Engineer: The target is a type II toxin-antitoxin system RelE/ParE family toxin.

Target sequence: MRVRWSESSLSDIDDIFSYIHERNRTAAVAVVEHIKAVAGLLQDFPEVGHLTDEPGVRMFPTVRYPYLIFYTVNPAEAEIVILHVRHGAQQPRP

Starting minibinder sequence: MSDEEVYIRLVRAFERAERRGRRISEASVRAALAIVERRPRPSPGFSERMARRARRFFLRLLDRVERAR

Analyst: Every structure and binding outcome here is predicted from a modelled interface rather than measured.

Engineer: The first trial is A13L/A31M/A34T. Binder Ala31 rests against target Ala37 and Leu41, while Ala13 and Ala34 only graze the target. Is this predicted to help or hurt?

Analyst: It hurts badly, leaving no reliable pose. The three alanines may sit where room is limited, but I can't single one out.

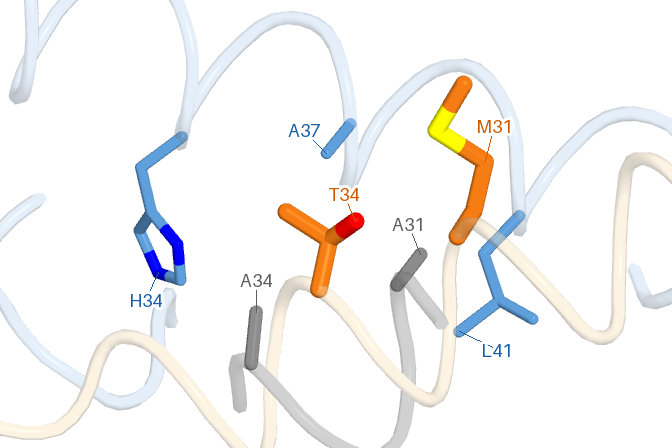
A31M and A34T near target His34, Ala37 and Leu41, with old side chains gray, new ones orange and target residues blue. The close-ups each come from a single predicted structure, whose polar contacts are dashed; the discussion ignores those that don't recur across predictions.

Engineer: Next is D3P/F14G/S25Q/P44I. Binder Asp3 touches target Val63, Phe14 covers target Leu41 and Phe45, Ser25 hydrogen-bonds to target Asp44, and Pro44 has no lasting contact. Where does the prediction land relative to the baseline?

Analyst: Far below it, with no dependable pose. Glycine removes an aromatic ring from a hydrophobic patch and may loosen the first helix, though the other changes could contribute.

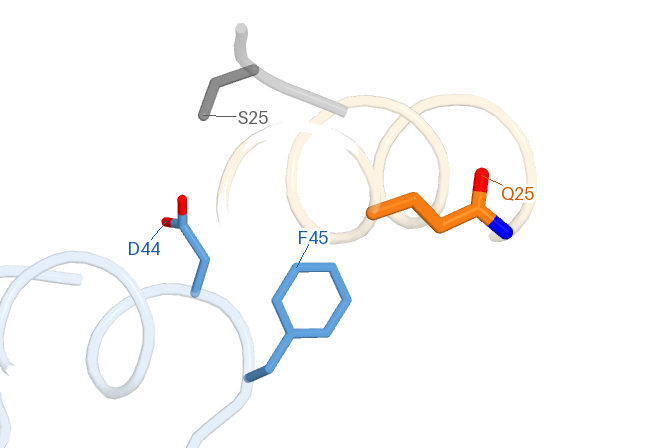
S25Q near target Asp44 and Phe45, with the variant laid onto the earlier design's pose.

Engineer: In R16K/A31G/S43E, binder Arg16 starts with a salt bridge to target Glu47, Ala31 meets target Ala37 and Leu41, and Ser43 has no stable partner. Do these changes render the binder less effective?

Analyst: Yes, it is predicted to be less effective. None of the new residues holds a contact. Lysine keeps the charge but perhaps lacks arginine's reach, and glycine gives up the methyl group that met the target.

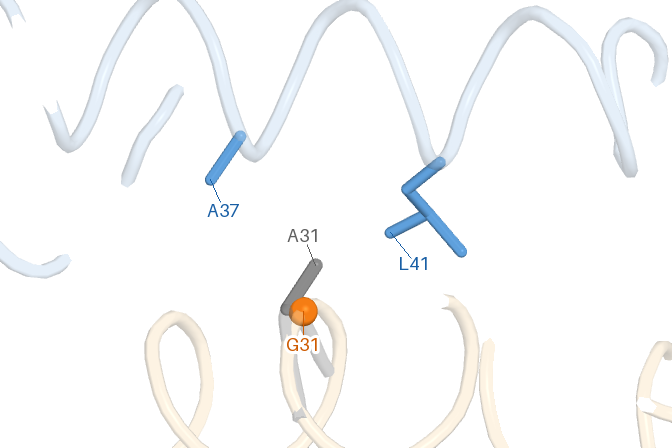
A31G beside target Ala37 and Leu41.

Engineer: Take R9E/S28G/R39F/A68E. Binder Arg9 hydrogen-bonds to the target's His50 and Val48 backbone, Ser28 to its Asp44, and Arg39 to its Val63 backbone. Binder Ala68 has no regular contact. Tell me plainly whether this helps or harms predicted binding.

Analyst: It harms it greatly, and no trustworthy pose emerges. Removing those hydrogen-bond donors is a likely cause, and binder Glu9 may also be repelled by target Glu47.

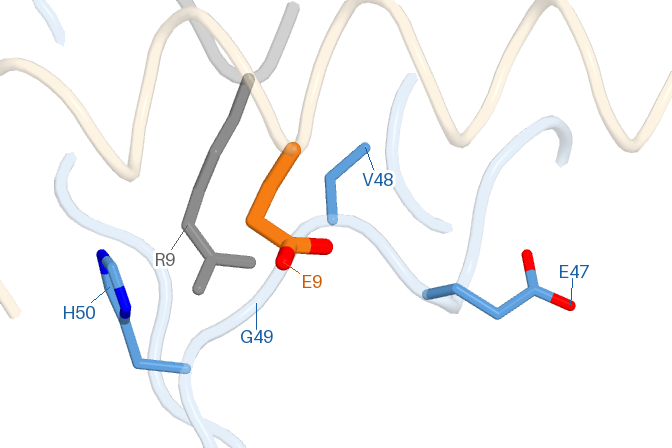
R9E near target Glu47, Val48, Gly49 and His50.

Engineer: Now V6T/Y7F/A34D/E66R. Binder Val6 sits against target Phe60, Pro61 and Val63, and Tyr7 touches that same valine. Binder Ala34 grazes target His34 and Arg64, and Glu66 has no steady partner. Is the predicted effect on affinity positive, negative or null?

Analyst: Roughly null, so the starting design remains the baseline. Thr6 trades target Val63 for a hydrogen bond to His50, and Phe7 keeps its contact. Asp34 hydrogen-bonds to target His34 and forms a salt bridge with Arg64. However, binder Leu10 and Ala31 lose target Leu41, so gains and losses may cancel.

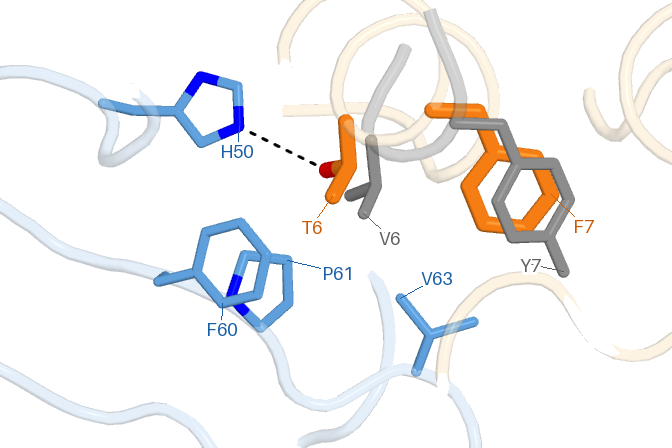
V6T and Y7F with target His50, Phe60, Pro61 and Val63.

Engineer: V6I/E37Y/P40Y revisits binder Val6, on target Phe60, Pro61 and Val63. It also replaces Glu37, which pairs with target Arg64, and Pro40, which has no settled contact. Does it help or hurt in the prediction?

Analyst: It hurts severely, and the binder's placement becomes uncertain. Isoleucine may crowd a snug site, or the loss of the salt bridge may matter more.

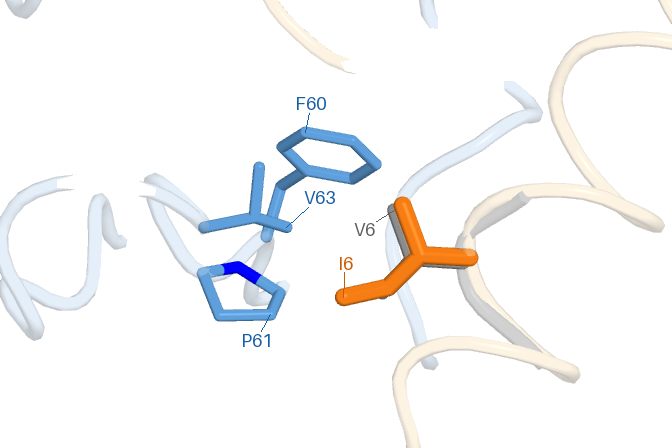
V6I beside target Phe60, Pro61 and Val63.

Engineer: S28V/A31T/A34D alters the binder's second helix, where Ser28 bonds to target Asp44, Ala31 meets target Ala37 and Leu41, and Ala34 skims target His34 and Arg64. Where is this variant predicted to land?

Analyst: Above the baseline, so all three changes carry forward. Val28 lies against target Leu41 and Phe45, Thr31 adds target Val38 to alanine's contacts, and Asp34 forms a salt bridge with target Arg64. A34D also appears in the neutral trial, so the added packing may be the difference, though nothing isolates it.

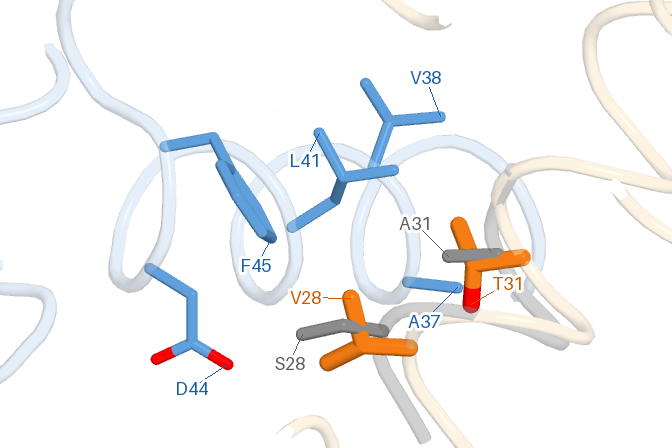
A31T and S28V with target Ala37, Val38, Leu41, Asp44 and Phe45.

Engineer: V28R/R39A/E66R replaces binder Val28, on target Leu41 and Phe45, and Arg39, bonded to the target's Val63 backbone. Binder Glu66 has no lasting partner. Does this make the binder less effective?

Analyst: Yes, predicted binding weakens. Arg28 forms a salt bridge with target Asp44 and bonds to the target's Gly40 backbone, but Ala39 holds no contact. That loss in the loop may outweigh the new bonds.

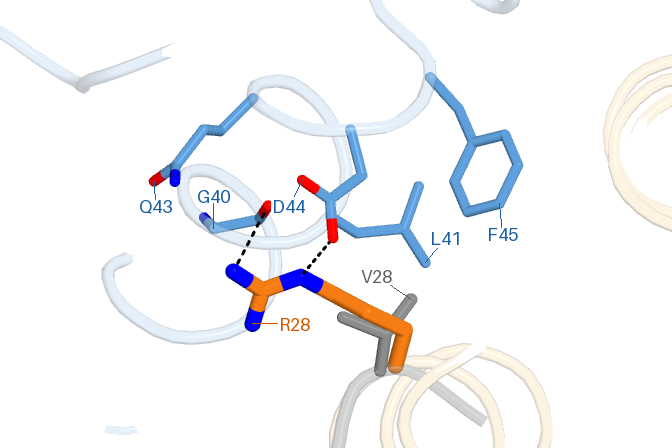
V28R among target Gly40, Leu41, Gln43, Asp44 and Phe45.

Engineer: Consider I35S/E37Y/R39V. Binder Ile35 nestles against target Val38, Phe60 and Val63, Glu37 now only brushes target Arg64, and Arg39 bonds to target Val63. Plainly, does this help or harm?

Analyst: It harms predicted binding greatly. Ser35 and Val39 merely skim the target, Tyr37 finds no partner, and binder Phe14 loses target Leu41. A small polar serine probably leaves the hydrophobic patch poorly covered, and the loop's hydrogen bond is gone again.

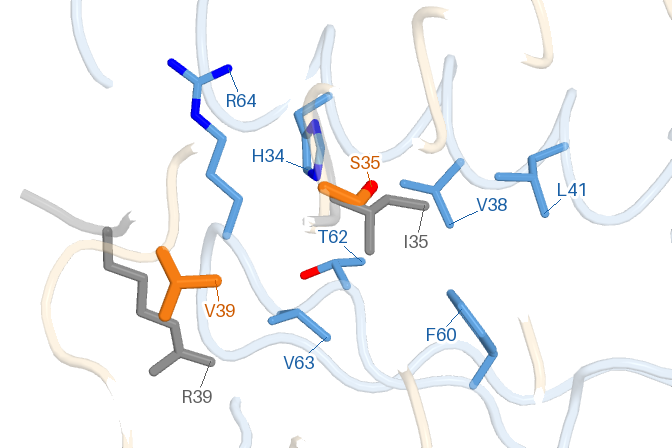
I35S and R39V near target Val38, Phe60, Val63 and Arg64.

Engineer: In V28M/T31R/I35L, binder Val28 starts on target Leu41 and Phe45, Thr31 on target Ala37, Val38 and Leu41, and Ile35 on target Val38, Phe60 and Val63. Is the computed effect on affinity positive, negative or null?

Analyst: Strongly negative. Arg31 gains a salt bridge to target Asp44, but both it and Leu35 lose target Val38, and Met28 exchanges target Leu41 for Asp44. The new charge pair apparently cannot make up for poorer hydrophobic fit.

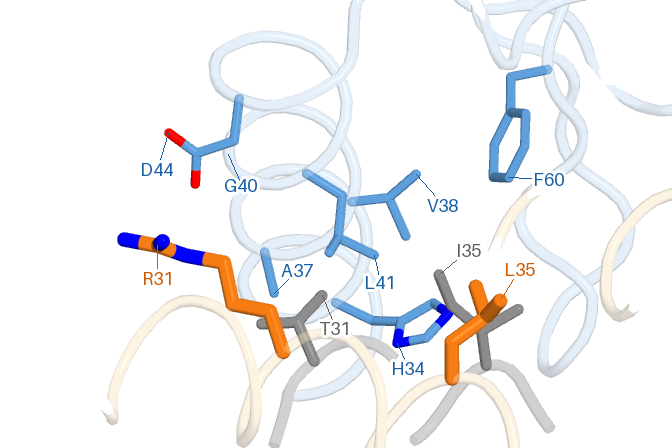
I35L and T31R with target Ala37, Val38, Leu41, Asp44 and Phe60.

Engineer: Next comes F14R/A17E/R39E. Binder Phe14 and Ala17 both meet target Phe45, Phe14 also covers target Leu41, and Arg39 bonds to target Val63. Is it expected to help or hurt?

Analyst: It hurts badly, with no credible pose. Placing charges against a hydrophobic surface is probably costly, although the charge reversal in the loop could share the blame.

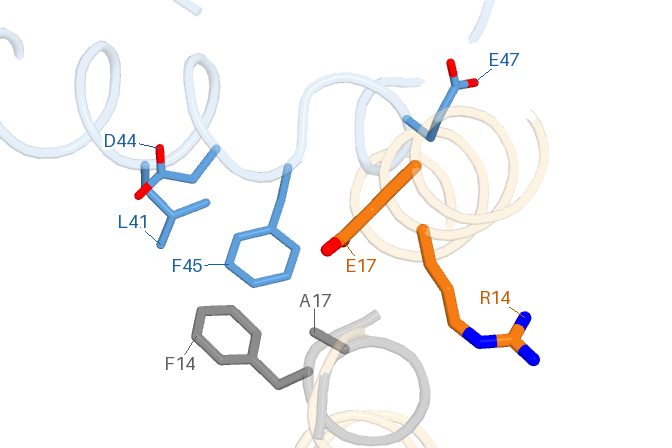
F14R and A17E near target Leu41, Asp44, Phe45 and Glu47, with the variant laid onto the earlier design's pose.

Engineer: V28R/I35M/R38N/E66R changes binder Val28, on target Leu41 and Phe45, and Ile35, on target Val38, Phe60 and Val63. Binder Arg38 and Glu66 lack stable contacts. Where does the prediction fall against the baseline?

Analyst: Above it, and all four changes are kept. Arg28 pairs with target Asp44, bonds to the target's Gln43 and Gly40 backbone, and still touches Leu41. Met35 lies on target Phe60, Thr62 and Val63. Binder Asn38 and Pro40 meet target Arg64, and Asp34 bonds to target His34, though Leu10 loses target Leu41. V28R and E66R fare worse alongside R39A, so the difference presumably lies in keeping Arg39, adding Met35 and Asn38, or both.

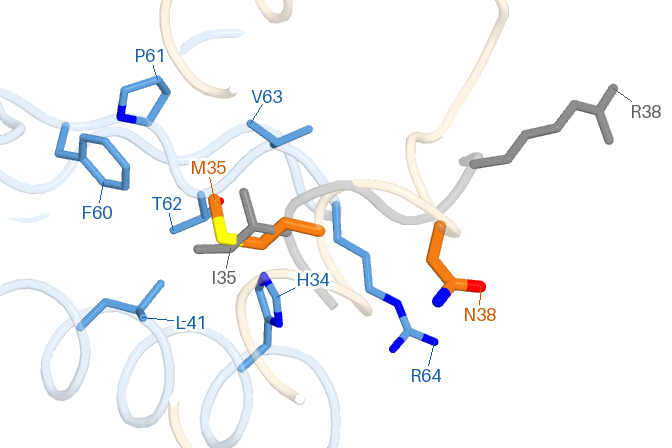
I35M and R38N with target Phe60, Thr62, Val63 and Arg64.

Engineer: In E4D/Y7F/P42G, binder Tyr7 now only grazes target Val63, while Glu4 and Pro42 have no regular partners. Does this render the binder less effective?

Analyst: No, it is predicted to be more effective, and becomes the baseline. Phe7 settles against target Val63, and Leu10 regains target Leu41, while Met35 loses target Thr62. Dropping the hydroxyl may suit the nonpolar valine, but Y7F is also in the neutral trial. Binder Asp4 and Gly42 make no lasting contacts, yet could act indirectly.

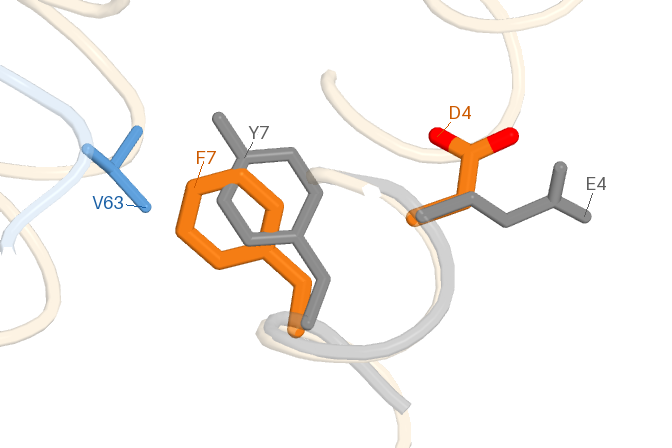
Y7F and E4D with target Val63.

Engineer: Take T31L/D34Y/N38Q. Binder Thr31 touches target Ala37, Val38 and Leu41, Asp34 bonds to target His34 and pairs with Arg64, and Asn38 leans on that arginine. Tell me plainly whether predicted binding is helped or harmed.

Analyst: It is harmed. Leu31 and Gln38 keep the same partners, and Tyr34 hydrogen-bonds to target Arg64, but the salt bridge and the bond to target His34 disappear. The missing charge may be responsible, though other contacts shift too, with binder Arg28 losing its bond to target Gln43.

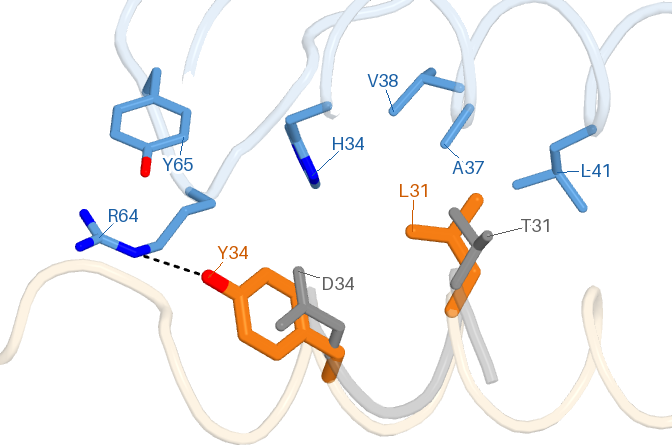
T31L and D34Y near target His34, Ala37, Val38, Leu41 and Arg64.

Engineer: Now R9W/A13Y/M35T. Binder Arg9 bonds to the target backbone at Val48 and Gly49, Ala13 rests on target Phe45, and Met35 on target Phe60 and Val63. Is the modelled effect on affinity positive, negative or null?

Analyst: Heavily negative, leaving no reliable pose. Tryptophan probably cannot reproduce arginine's bonds, tyrosine may not fit alanine's space, and threonine may be too short to replace methionine.

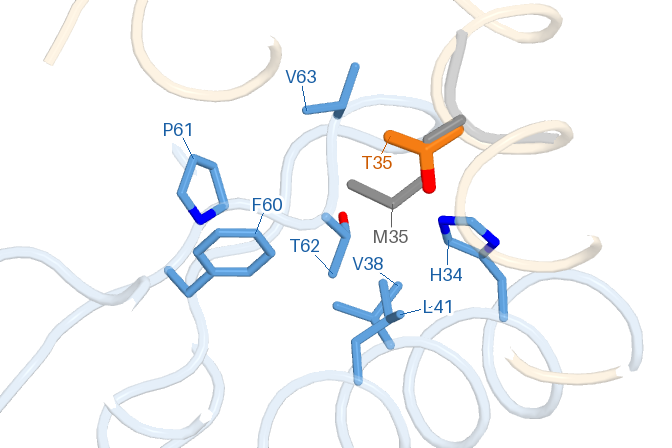
M35T near target Val38, Leu41, Phe60 and Val63, with the variant laid onto the earlier design's pose.

Engineer: In M1E/A17I/D34E, binder Met1 starts against target Gly49, His50 and Pro61, Ala17 against target Phe45, and Asp34 with target His34 and Arg64. Does it help or hurt?

Analyst: It hurts predicted binding greatly. Glu1 holds no contact, Ile17 still meets target Phe45, and Glu34 keeps the salt bridge but not the bond to target His34. Binder Arg22 also loses its bond to target Asp44. Lost methionine packing is a plausible cause, as is crowding by the two larger side chains.

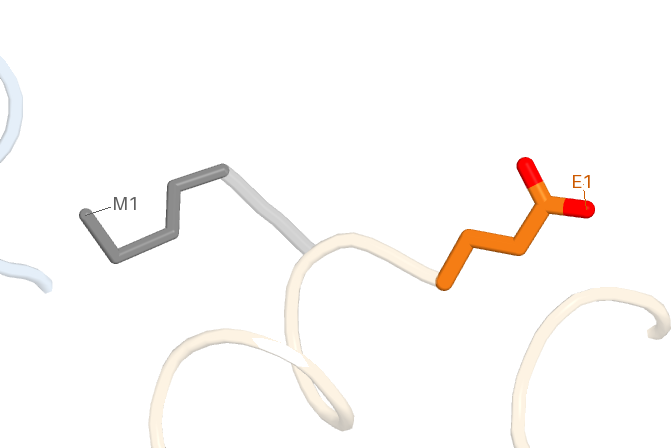
M1E with the old binder laid onto the new pose, and no target residue close enough to draw.

Engineer: Which design is best overall?

Analyst: The baseline reached with E4D/Y7F/P42G. It is predicted to bind far better than the start, with a confidently modelled interface, and carries E4D/Y7F/S28R/A31T/A34D/I35M/R38N/P42G/E66R.

Final sequence: MSDDEVFIRLVRAFERAERRGRRISEARVRTALDMVENRPRGSPGFSERMARRARRFFLRLLDRVRRAR

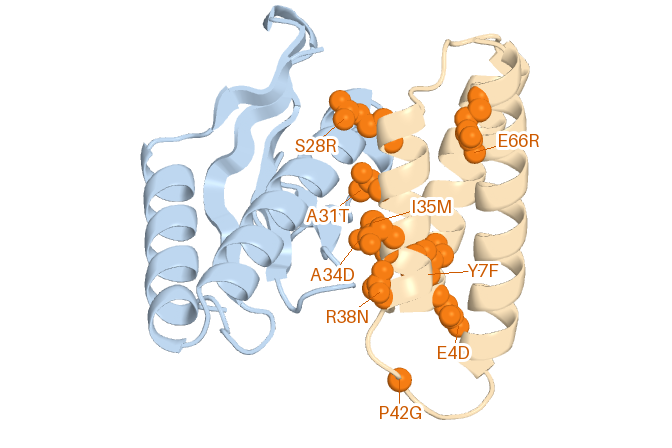
The final complex, with the target pale blue, the binder pale orange and side chains that differ from the start as orange spheres.

Engineer: What does this target want from a binder?

Analyst: The predictions favor hydrophobic cover over target Leu41, Phe45, Phe60, Pro61 and Val63, supplied by binder Met1, Val6, Phe7, Leu10, Phe14 and Met35. They also favor small residues at binder positions 13 and 17, and a compact threonine at 31.

Around that core, they favor complementary charges: binder Arg16 for target Glu47, Arg28 for target Asp44, and Asp34 for target Arg64, with Arg9 bonding to the target backbone. Every variant replacing binder Arg39 fares worse, although the final contacts don't explain why it would matter.

They disfavor charges or small polar residues in place of the core's hydrophobic side chains, bulk at those two alanines, and loss of the charged partners. Because the changes come in groups, each of these preferences remains an inference.